Q: This site on a winged helix-turn-helix domain-containing protein from Bacteroidota mixes greasy side chains with charges of both signs and exposed backbone. How does a minibinder cover the first while satisfying the rest?

Target: MHFGAVQFDPEQKQLKINNEIVDLTRTEARLFHIFAGSPNQILPRERLQKEIWEDEGVIVGRSLDMFISKLRKKLEPDPHVNIVVVRSKGYKLEATASCLCQ

Starting binder: PGPFDAPAIRRLARELLRRLGVSSRYARELVRRLRERGVSARIVRRVLRHAALVKRIAEEGGLSPEDIVEFLVLNMAELQEEAEAQ

This is the structural model for those sequences.
Amino acid sequence: MHFGAVQFDPEQKQLKINNEIVDLTRTEARLFHIFAGSPNQILPRERLQKEIWEDEGVIVGRSLDMFISKLRKKLEPDPHVNIVVVRSKGYKLEATASCLCQ
Amino acid sequence: PGPFDAPAIRRLARELLRRLGVSSRYARELVRRLRERGVSARIVRRVLRHAALVKRIAEEGGLSPEDIVEFLVLNMAELQEEAEAQ
């Protein structure tokens, strides 16, 4: 999967950014995989929490922000791919159009 | 809203860390931070009931002991704030 200079390998839980391999934890890979399936779309916090932690997400809801922050930091080498906060709504993976065609 | 129940919270925090496989040496820091955030024993007990979920999250997220303490403080503080808003 390609987004800008980012390639994502869900089986290996790896990003390749500018020819460098970046390992992801299982949670980071699951988050990115969800975002990569809906690029440039707002994903509600509740949906992300449910997808990852099911109905127990309310007890650990603040953990989403922590893992999003960790994932965003790993994406920093490519400024054309970014996870942004959409206040009161959720999160969005923003990517430039050139990455979506390859 | 009652006074901070330090003996109860210390007991619950130590048990939680034990279930998570985290050294008890972090208990003092965890309790101190929970006191700073005004977290009640009821909230700590609530999270303790979900220790298996917390352990799974910590393992899947590759969290260090310090990360686990931060994770617990943030989530317990949020739960406390939600409880007070009711």
């Amino acid at each position: 999967m390609h987004f800008g200079a980012v390639q994502f390998d869900p089986e290996q839980k790896q990003l390749k950014i500018n020819n460098e391999i970046v390992d992801l934890t299982r949670t980071e890979a699951r988050l990115f995989h969800i975002f990569a399936g809906s690029p440039n779309q707002i994903l509600p916090r509740e949906r992300l929490q449910k997808e990852i932690w099911e109905d127990e997400g309310v007890i650990v809801g603040r953990s989403l922000d922590m893992f999003i922050s960790k994932l965003r930091k790993k994406l920093e080498p490519d400024p054309h791919v970014n996870i942004v906060v959409v206040r009161s709504k959720g999160y969005k993976l923003e990517a430039t159009a050139s990455c979506l065609c390859q | 809203p009652g006074p901070f129940d330090a003996p109860a919270i210390r007991r619950l925090a130590r048990e939680l860390l034990r279930r998570l496989g985290v050294s008890s040496r972090y208990a003092r820091e965890l309790v101190r931070r929970l006191r700073e955030r005004g977290v009640s024993a009821r909230i700590v007990r609530r999270v303790l009931r979900h220790a298996a979920l917390v352990k799974r999250i910590a393992e899947e997220g590759g969290l260090s002991p310090e990360d686990i303490v931060e994770f617990l403080v943030l989530n317990m503080a949020e739960l406390q704030e939600e409880a007070e808003a009711q």

A: It begins with helices 3 and 4 and their connecting loop. Binder Ile57, Leu63 and Phe71 cover target Trp53, Val60, Met66 and Phe67, while binder Arg56, Glu60 and Asp67 pair with target Glu56, Arg26 and Lys70, respectively. All structures and outcomes here are computed predictions, not measurements.

Q: What does the first round, Leu53→Glu/Glu78→Arg, do to the binder?

A: Predicted binding is essentially unchanged, so the parent sequence stays. On helix 3, Glu53 brings a like charge near target Glu56. On helix 4, Arg78 still meets target Arg62 and adds a hydrogen bond to the target's Val58 backbone. The effects may cancel.

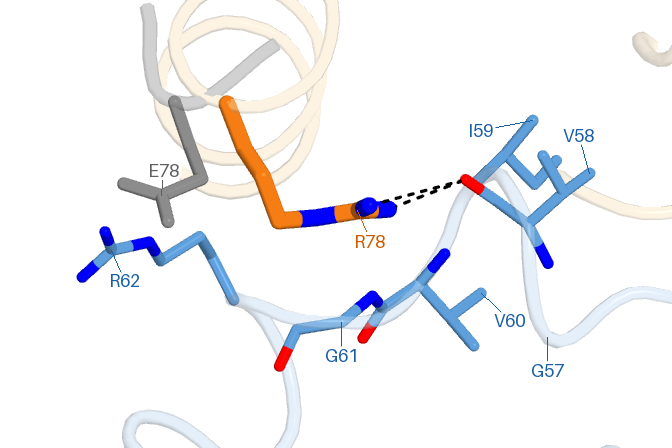
Glu78→Arg near target Val58 and Arg62, with the old side chain gray, the new one orange and target residues blue. Here and below, any dashes link polar atoms that lie close in one sampled model; the discussion ignores those that don't recur across predictions.

Q: And Ile57→Leu/Leu79→Val, on helices 3 and 4?

A: The pair is expected to hurt and is dropped. Ile57 rests against target Trp53, Val60 and Phe67, whereas Leu79 only grazes the target. Altered branching at 57 might spoil the fit, but the variant has no reliable modelled placement to confirm that.

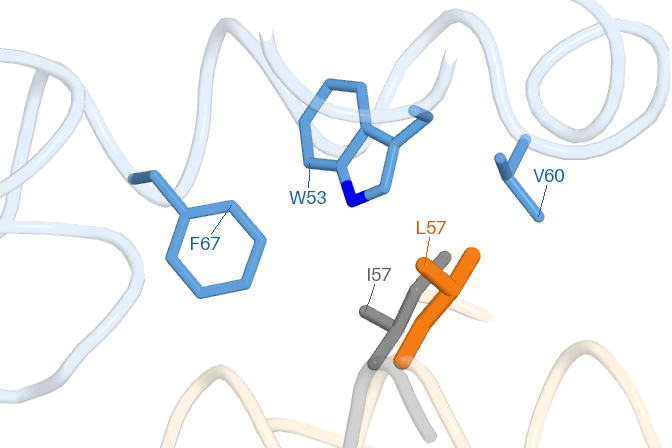
Ile57→Leu with target Trp53, Val60 and Phe67.

Q: What about Leu53→Met/Glu82→Arg?

A: This is predicted to boost binding and becomes the parent sequence. Flexible Met53 keeps leucine's contact with target Glu56 and also reaches target Ile59. Arg82, on helix 4, brushes target Val58, where glutamate had no lasting contact. Either substitution could be responsible.

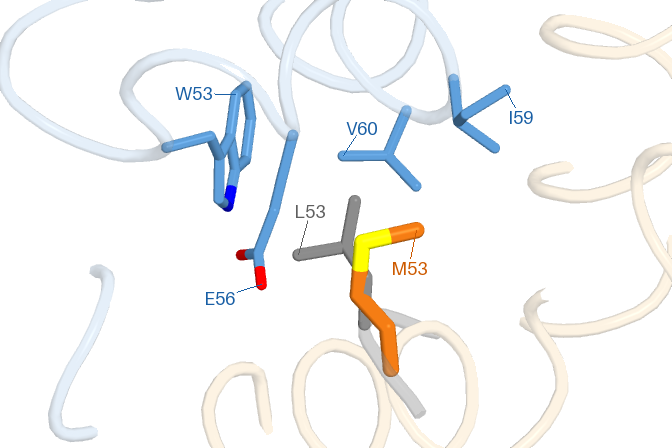
Leu53→Met beside target Glu56 and Ile59.

Q: How does Glu60→Ser/Glu70→Asp fare?

A: It is predicted to destabilize the complex greatly and is discarded. Glu60, on helix 3, has a salt bridge to target Arg26 and backbone hydrogen bonds with target Arg26 and Thr27; Glu70, on helix 4, skims target Met66. Losing the acid at 60 may matter, but the variant's placement is too uncertain to tell.

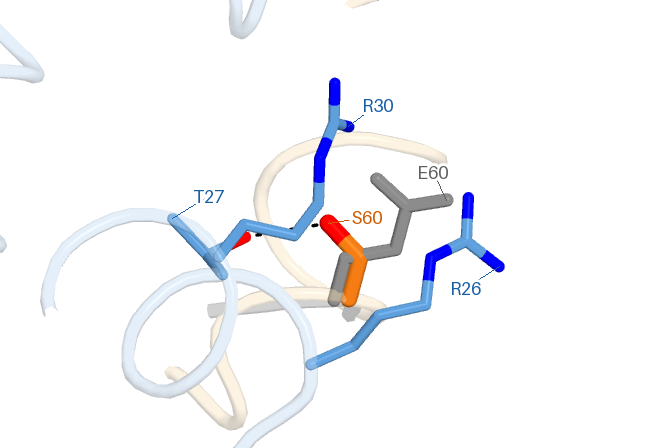
Glu60→Ser near target Arg26, Thr27 and Arg30.

Q: What comes of Arg46→Asn/His50→Gln, both on helix 3?

A: Together they are expected to help, and both are kept. Asn46 gives up arginine's faint contacts, and position 50 shifts from target Ile59 to Val58. Binder Ile57 and Phe71 now meet target Ile59, so the benefit may come from resettled packing.

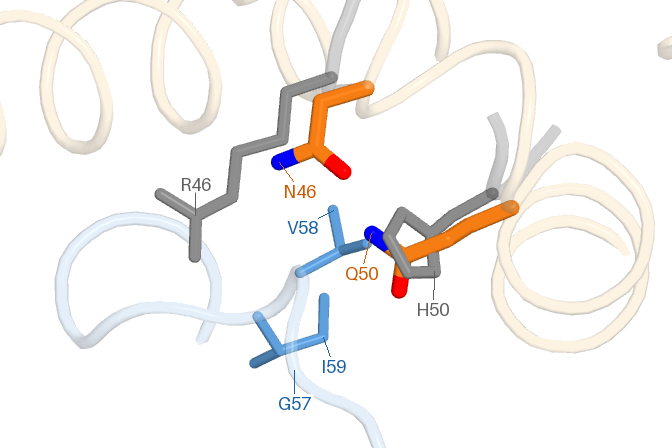
His50→Gln/Arg46→Asn beside target Val58 and Ile59.

Q: And Ile57→Phe/Phe71→Leu?

A: The swap is predicted to diminish binding sharply and is rejected. Phe57 retains target Trp53 but loses Ile59 and Phe67. On helix 4, Leu71 only grazes target Ser63 and Met66, which phenylalanine covers along with Ile59. Hydrophobicity without the matching shape seems insufficient.

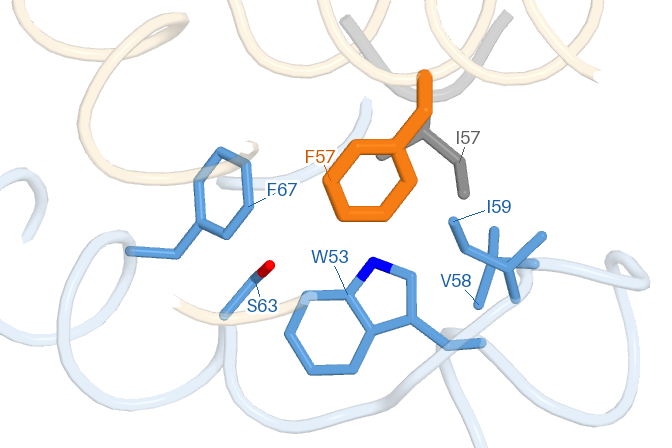
Ile57→Phe among target Trp53, Ile59 and Phe67.

Q: What does Leu63→Met/Leu74→Pro do?

A: It is expected to hurt badly, so the parent sequence stands. In the loop, Met63 adds target Met66 to leucine's contact with target Phe67. Pro74, however, largely loses leucine's hold on target Arg62 and Met66. Proline lacks a backbone NH and may distort helix 4.

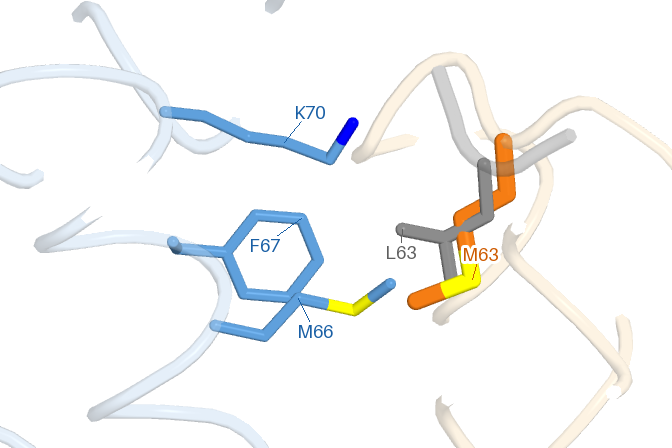
Leu63→Met near target Met66, Phe67 and Lys70.

Q: What about Asp67→Glu, on helix 4?

A: This is predicted to stabilize the complex and is carried forward. Both acids lie against target Met66 and form a salt bridge with target Lys70. The extra methylene may ease that pairing, and binder Leu63 now touches the lysine too.

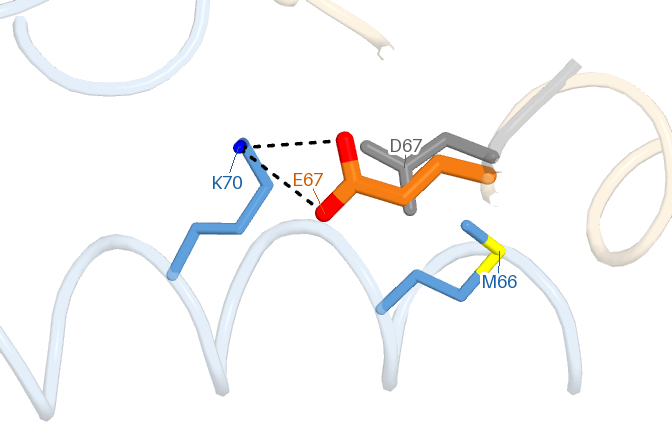
Asp67→Glu with target Met66 and Lys70.

Q: And Arg56→Glu, on helix 3?

A: The reversal is predicted to diminish binding severely and is discarded. The binder's salt bridge to target Glu56 disappears, and the new acid finds no steady partner. Like charges probably keep the two apart.

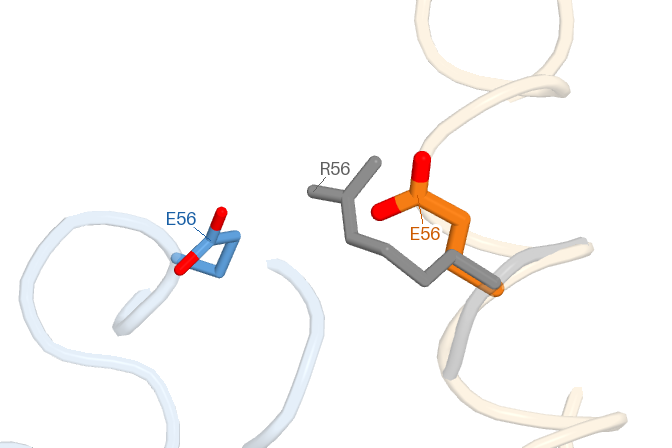
Binder Arg56→Glu opposite target Glu56.

Q: What happens with Met53→Ala?

A: It is predicted to boost binding and joins the parent sequence. Methionine lies against target Glu56 and Gly57, while alanine only brushes target Glu56 and Val58. Binder Ile57 gains target Glu56, and binder Arg82 gains target Ile59. A small, helix-favoring residue may let its neighbors settle closer.

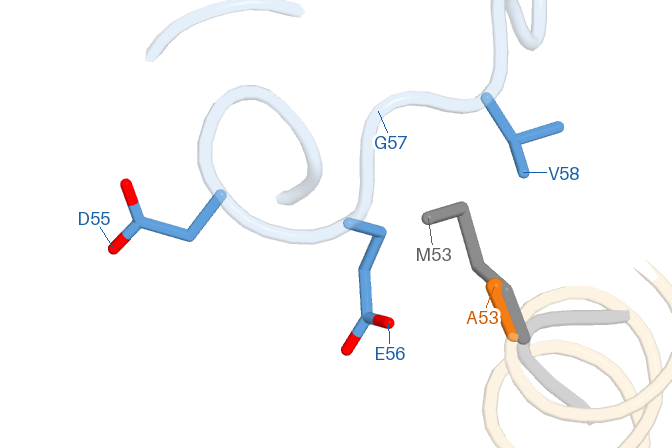
Met53→Ala near target Glu56, Gly57 and Val58.

Q: And Glu60→Asp/Asn75→Ser?

A: The pair is expected to help and is adopted. Asp60 keeps the backbone hydrogen bonds with target Arg26 and Thr27, losing the salt bridge but also an unfavorable approach to target Glu56. On helix 4, Ser75 preserves asparagine's hydrogen bond to the target's Ile59 backbone and adds one to target Ser63. Their contributions cannot be separated.

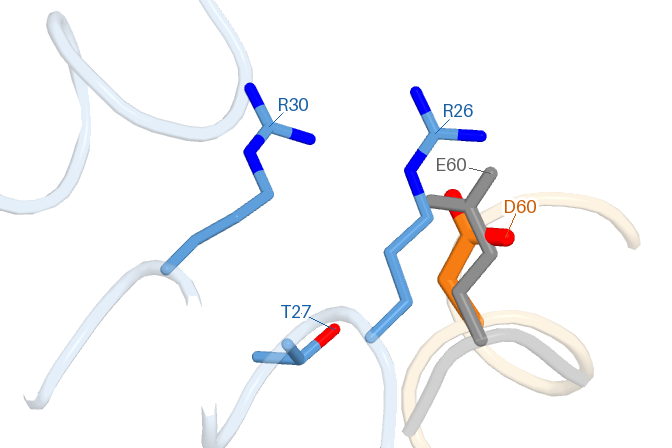
Glu60→Asp beside target Arg26 and Thr27.

Q: What about Gln50→His?

A: Predicted binding hardly moves, and Gln50 stays. Both side chains now lean on target Ile59, suggesting that either serves at this edge.

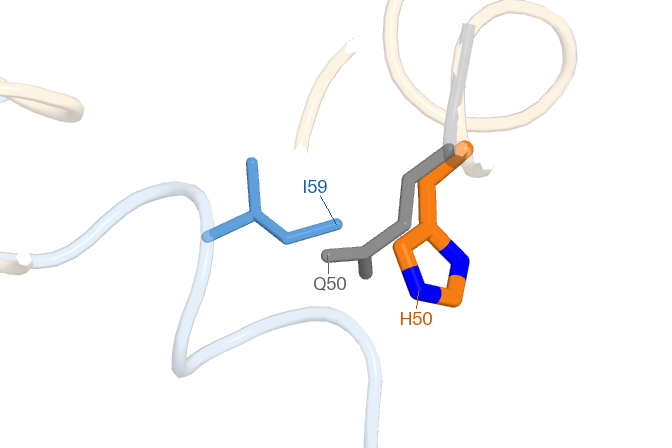
Gln50→His beside target Ile59.

Q: How does Asp60→Glu/Arg82→Glu turn out?

A: It is predicted to destabilize the complex substantially and is dropped. Glu60 gains salt bridges to target Arg26 and Arg30, and position 82 still just grazes target Val58. But binder Arg56 loses its salt bridge, and binder Ala53 and Ile57 lose packing. Those losses may outweigh the new ion pairs.

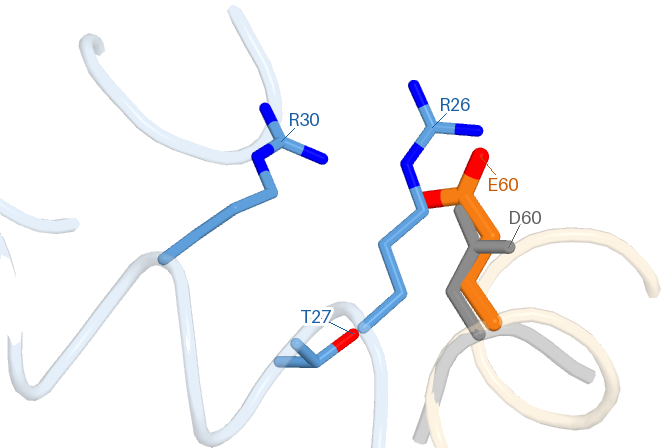
Asp60→Glu with target Arg26, Thr27 and Arg30.

Q: And Glu67→Arg/Arg82→Lys?

A: This is expected to hurt, so neither is kept. Arg67 still touches target Met66 but cannot pair with target Lys70, and Lys82 loses arginine's faint contact with target Val58. The broken salt bridge is the likelier cause.

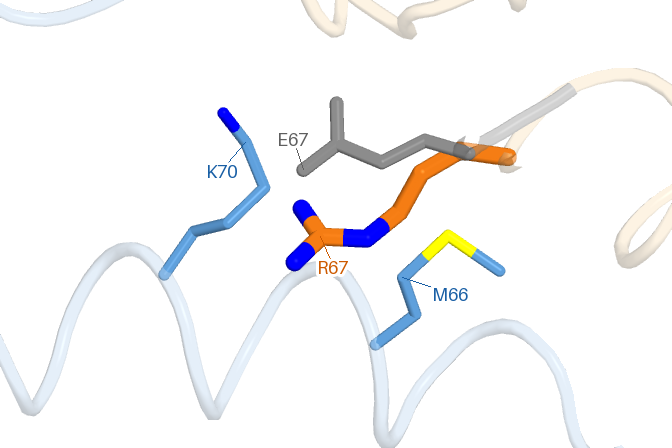
Glu67→Arg near target Met66 and Lys70.

Q: What does Leu74→Tyr/Glu78→Lys do?

A: It is predicted to diminish binding greatly and is rejected. Tyr74 trades target Met66 for Arg62 and Ser63, hydrogen bonding to the arginine's backbone, while Lys78 loses glutamate's bond to that backbone. Binder Glu67 and Glu70 also leave target Met66, so disrupted packing there may be costly.

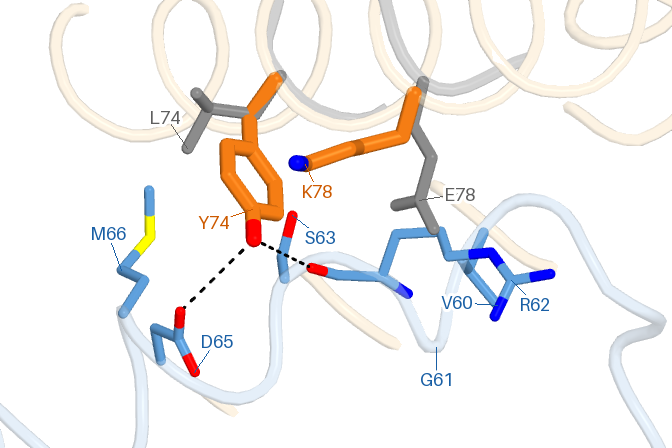
Leu74→Tyr/Glu78→Lys around target Arg62, Ser63 and Met66.

Q: What about Ile57→Met?

A: It is expected to hurt, and isoleucine remains. Methionine keeps target Trp53 and Val60 but misses target Phe67. Isoleucine's compact, branched shape apparently fills this hollow better.

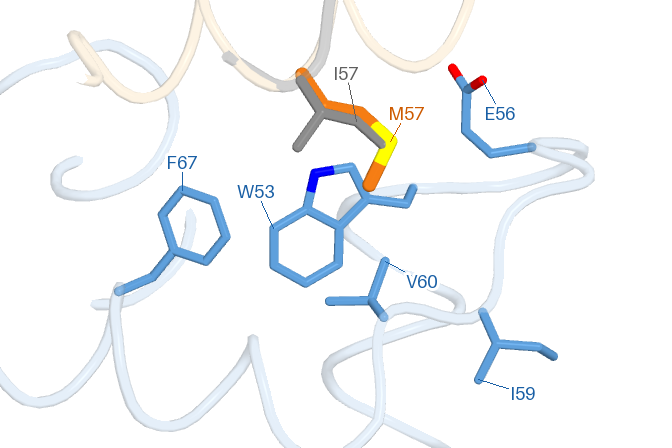
Ile57→Met among target Trp53, Val60 and Phe67.

Q: And Phe71→Tyr?

A: The added hydroxyl is predicted to destabilize the complex severely, so phenylalanine stays. Tyrosine retains packing with target Val60, Ser63 and Met66 but loses Ile59, Phe67 and the backbone hydrogen bond to Ser63. This greasy spot probably has little room for a polar tip.

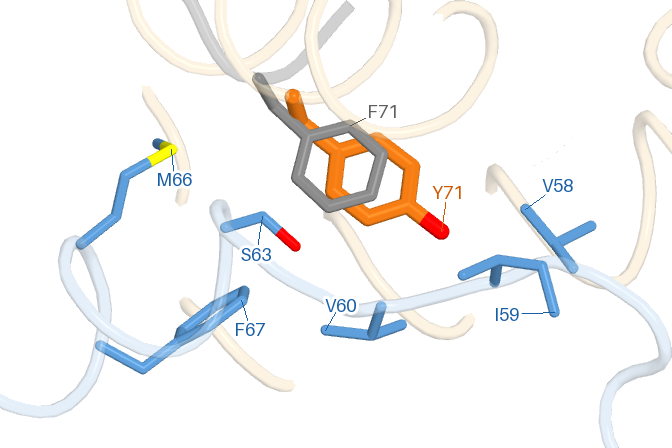
Phe71→Tyr with target Ile59, Val60, Ser63, Met66 and Phe67.

Q: What comes of Ser75→Gly?

A: It is expected to hurt greatly and is discarded. Both hydrogen bonds, to target Ser63 and the target's Ile59 backbone, vanish with the hydroxyl. Glycine may also loosen helix 4.

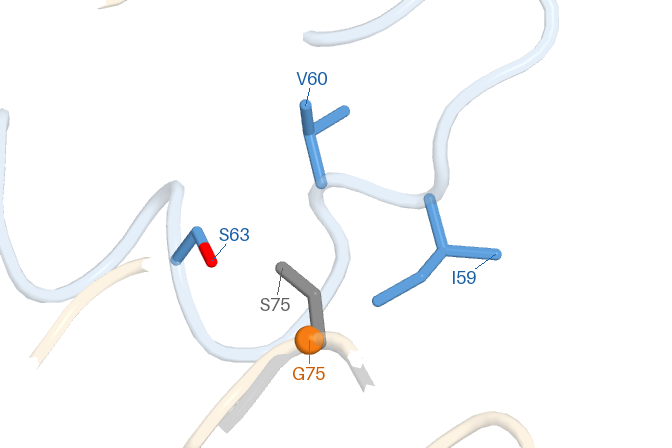
Ser75→Gly near target Ile59 and Ser63.

Q: And Arg56→Tyr/Glu78→Met?

A: The pair is predicted to diminish binding and is not kept. Tyr56 forfeits the salt bridge to target Glu56. Met78 still meets target Gly61 but loses glutamate's packing and hydrogen bond with target Arg62. Both remove polar links, so either could contribute.

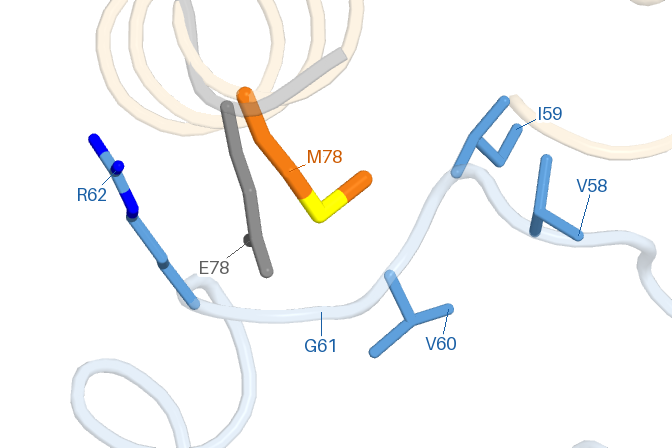
Glu78→Met beside target Gly61 and Arg62.

Q: Which design comes out best overall?

A: The parent sequence carrying Arg46→Asn/His50→Gln/Leu53→Ala/Glu60→Asp/Asp67→Glu/Asn75→Ser/Glu82→Arg. Its interface is confidently modelled, and it is predicted to bind far better than the start.

Final binder: PGPFDAPAIRRLARELLRRLGVSSRYARELVRRLRERGVSARIVRNVLRQAAAVKRIAEDGGLSPEEIVEFLVLSMAELQERAEAQ

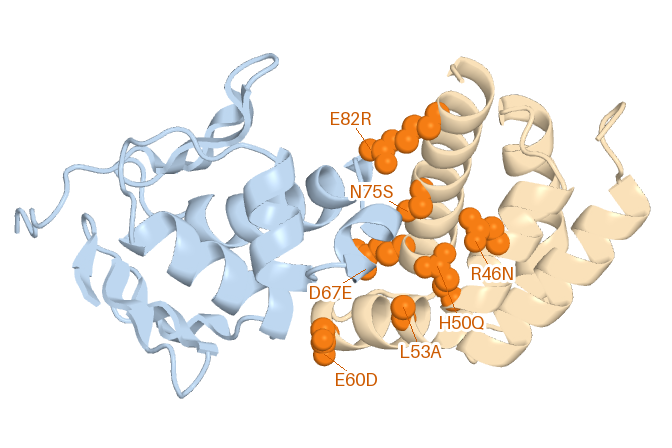
The final complex, with the target pale blue, the binder pale orange and side chains that differ from the start as orange spheres.

Q: What does this target want from a binder?

A: The predictions favor a closely fitted hydrophobic center: binder Ile57 against target Trp53, Val60 and Phe67, and binder Phe71 across the target's stretch from Ile59 to Phe67. Binder Leu63 and Leu74 flank these, and a small alanine suits position 53.

Around that center, they favor binder Arg56 opposite target Glu56, binder Glu67 opposite target Lys70, and binder Ser75 hydrogen bonding to target Ser63 and the Ile59 backbone. Binder Asp60, tested alongside Ser75, meets the backbone of target Arg26 and Thr27, while binder Glu78 meets that of target Arg62. Position 50 accepts glutamine or histidine.

They disfavor reshaping Ile57, adding a hydroxyl to Phe71, removing Ser75's side chain and reversing the charge at 56. On the evidence of paired substitutions, they also argue against arginine at 67 and proline or tyrosine at 74.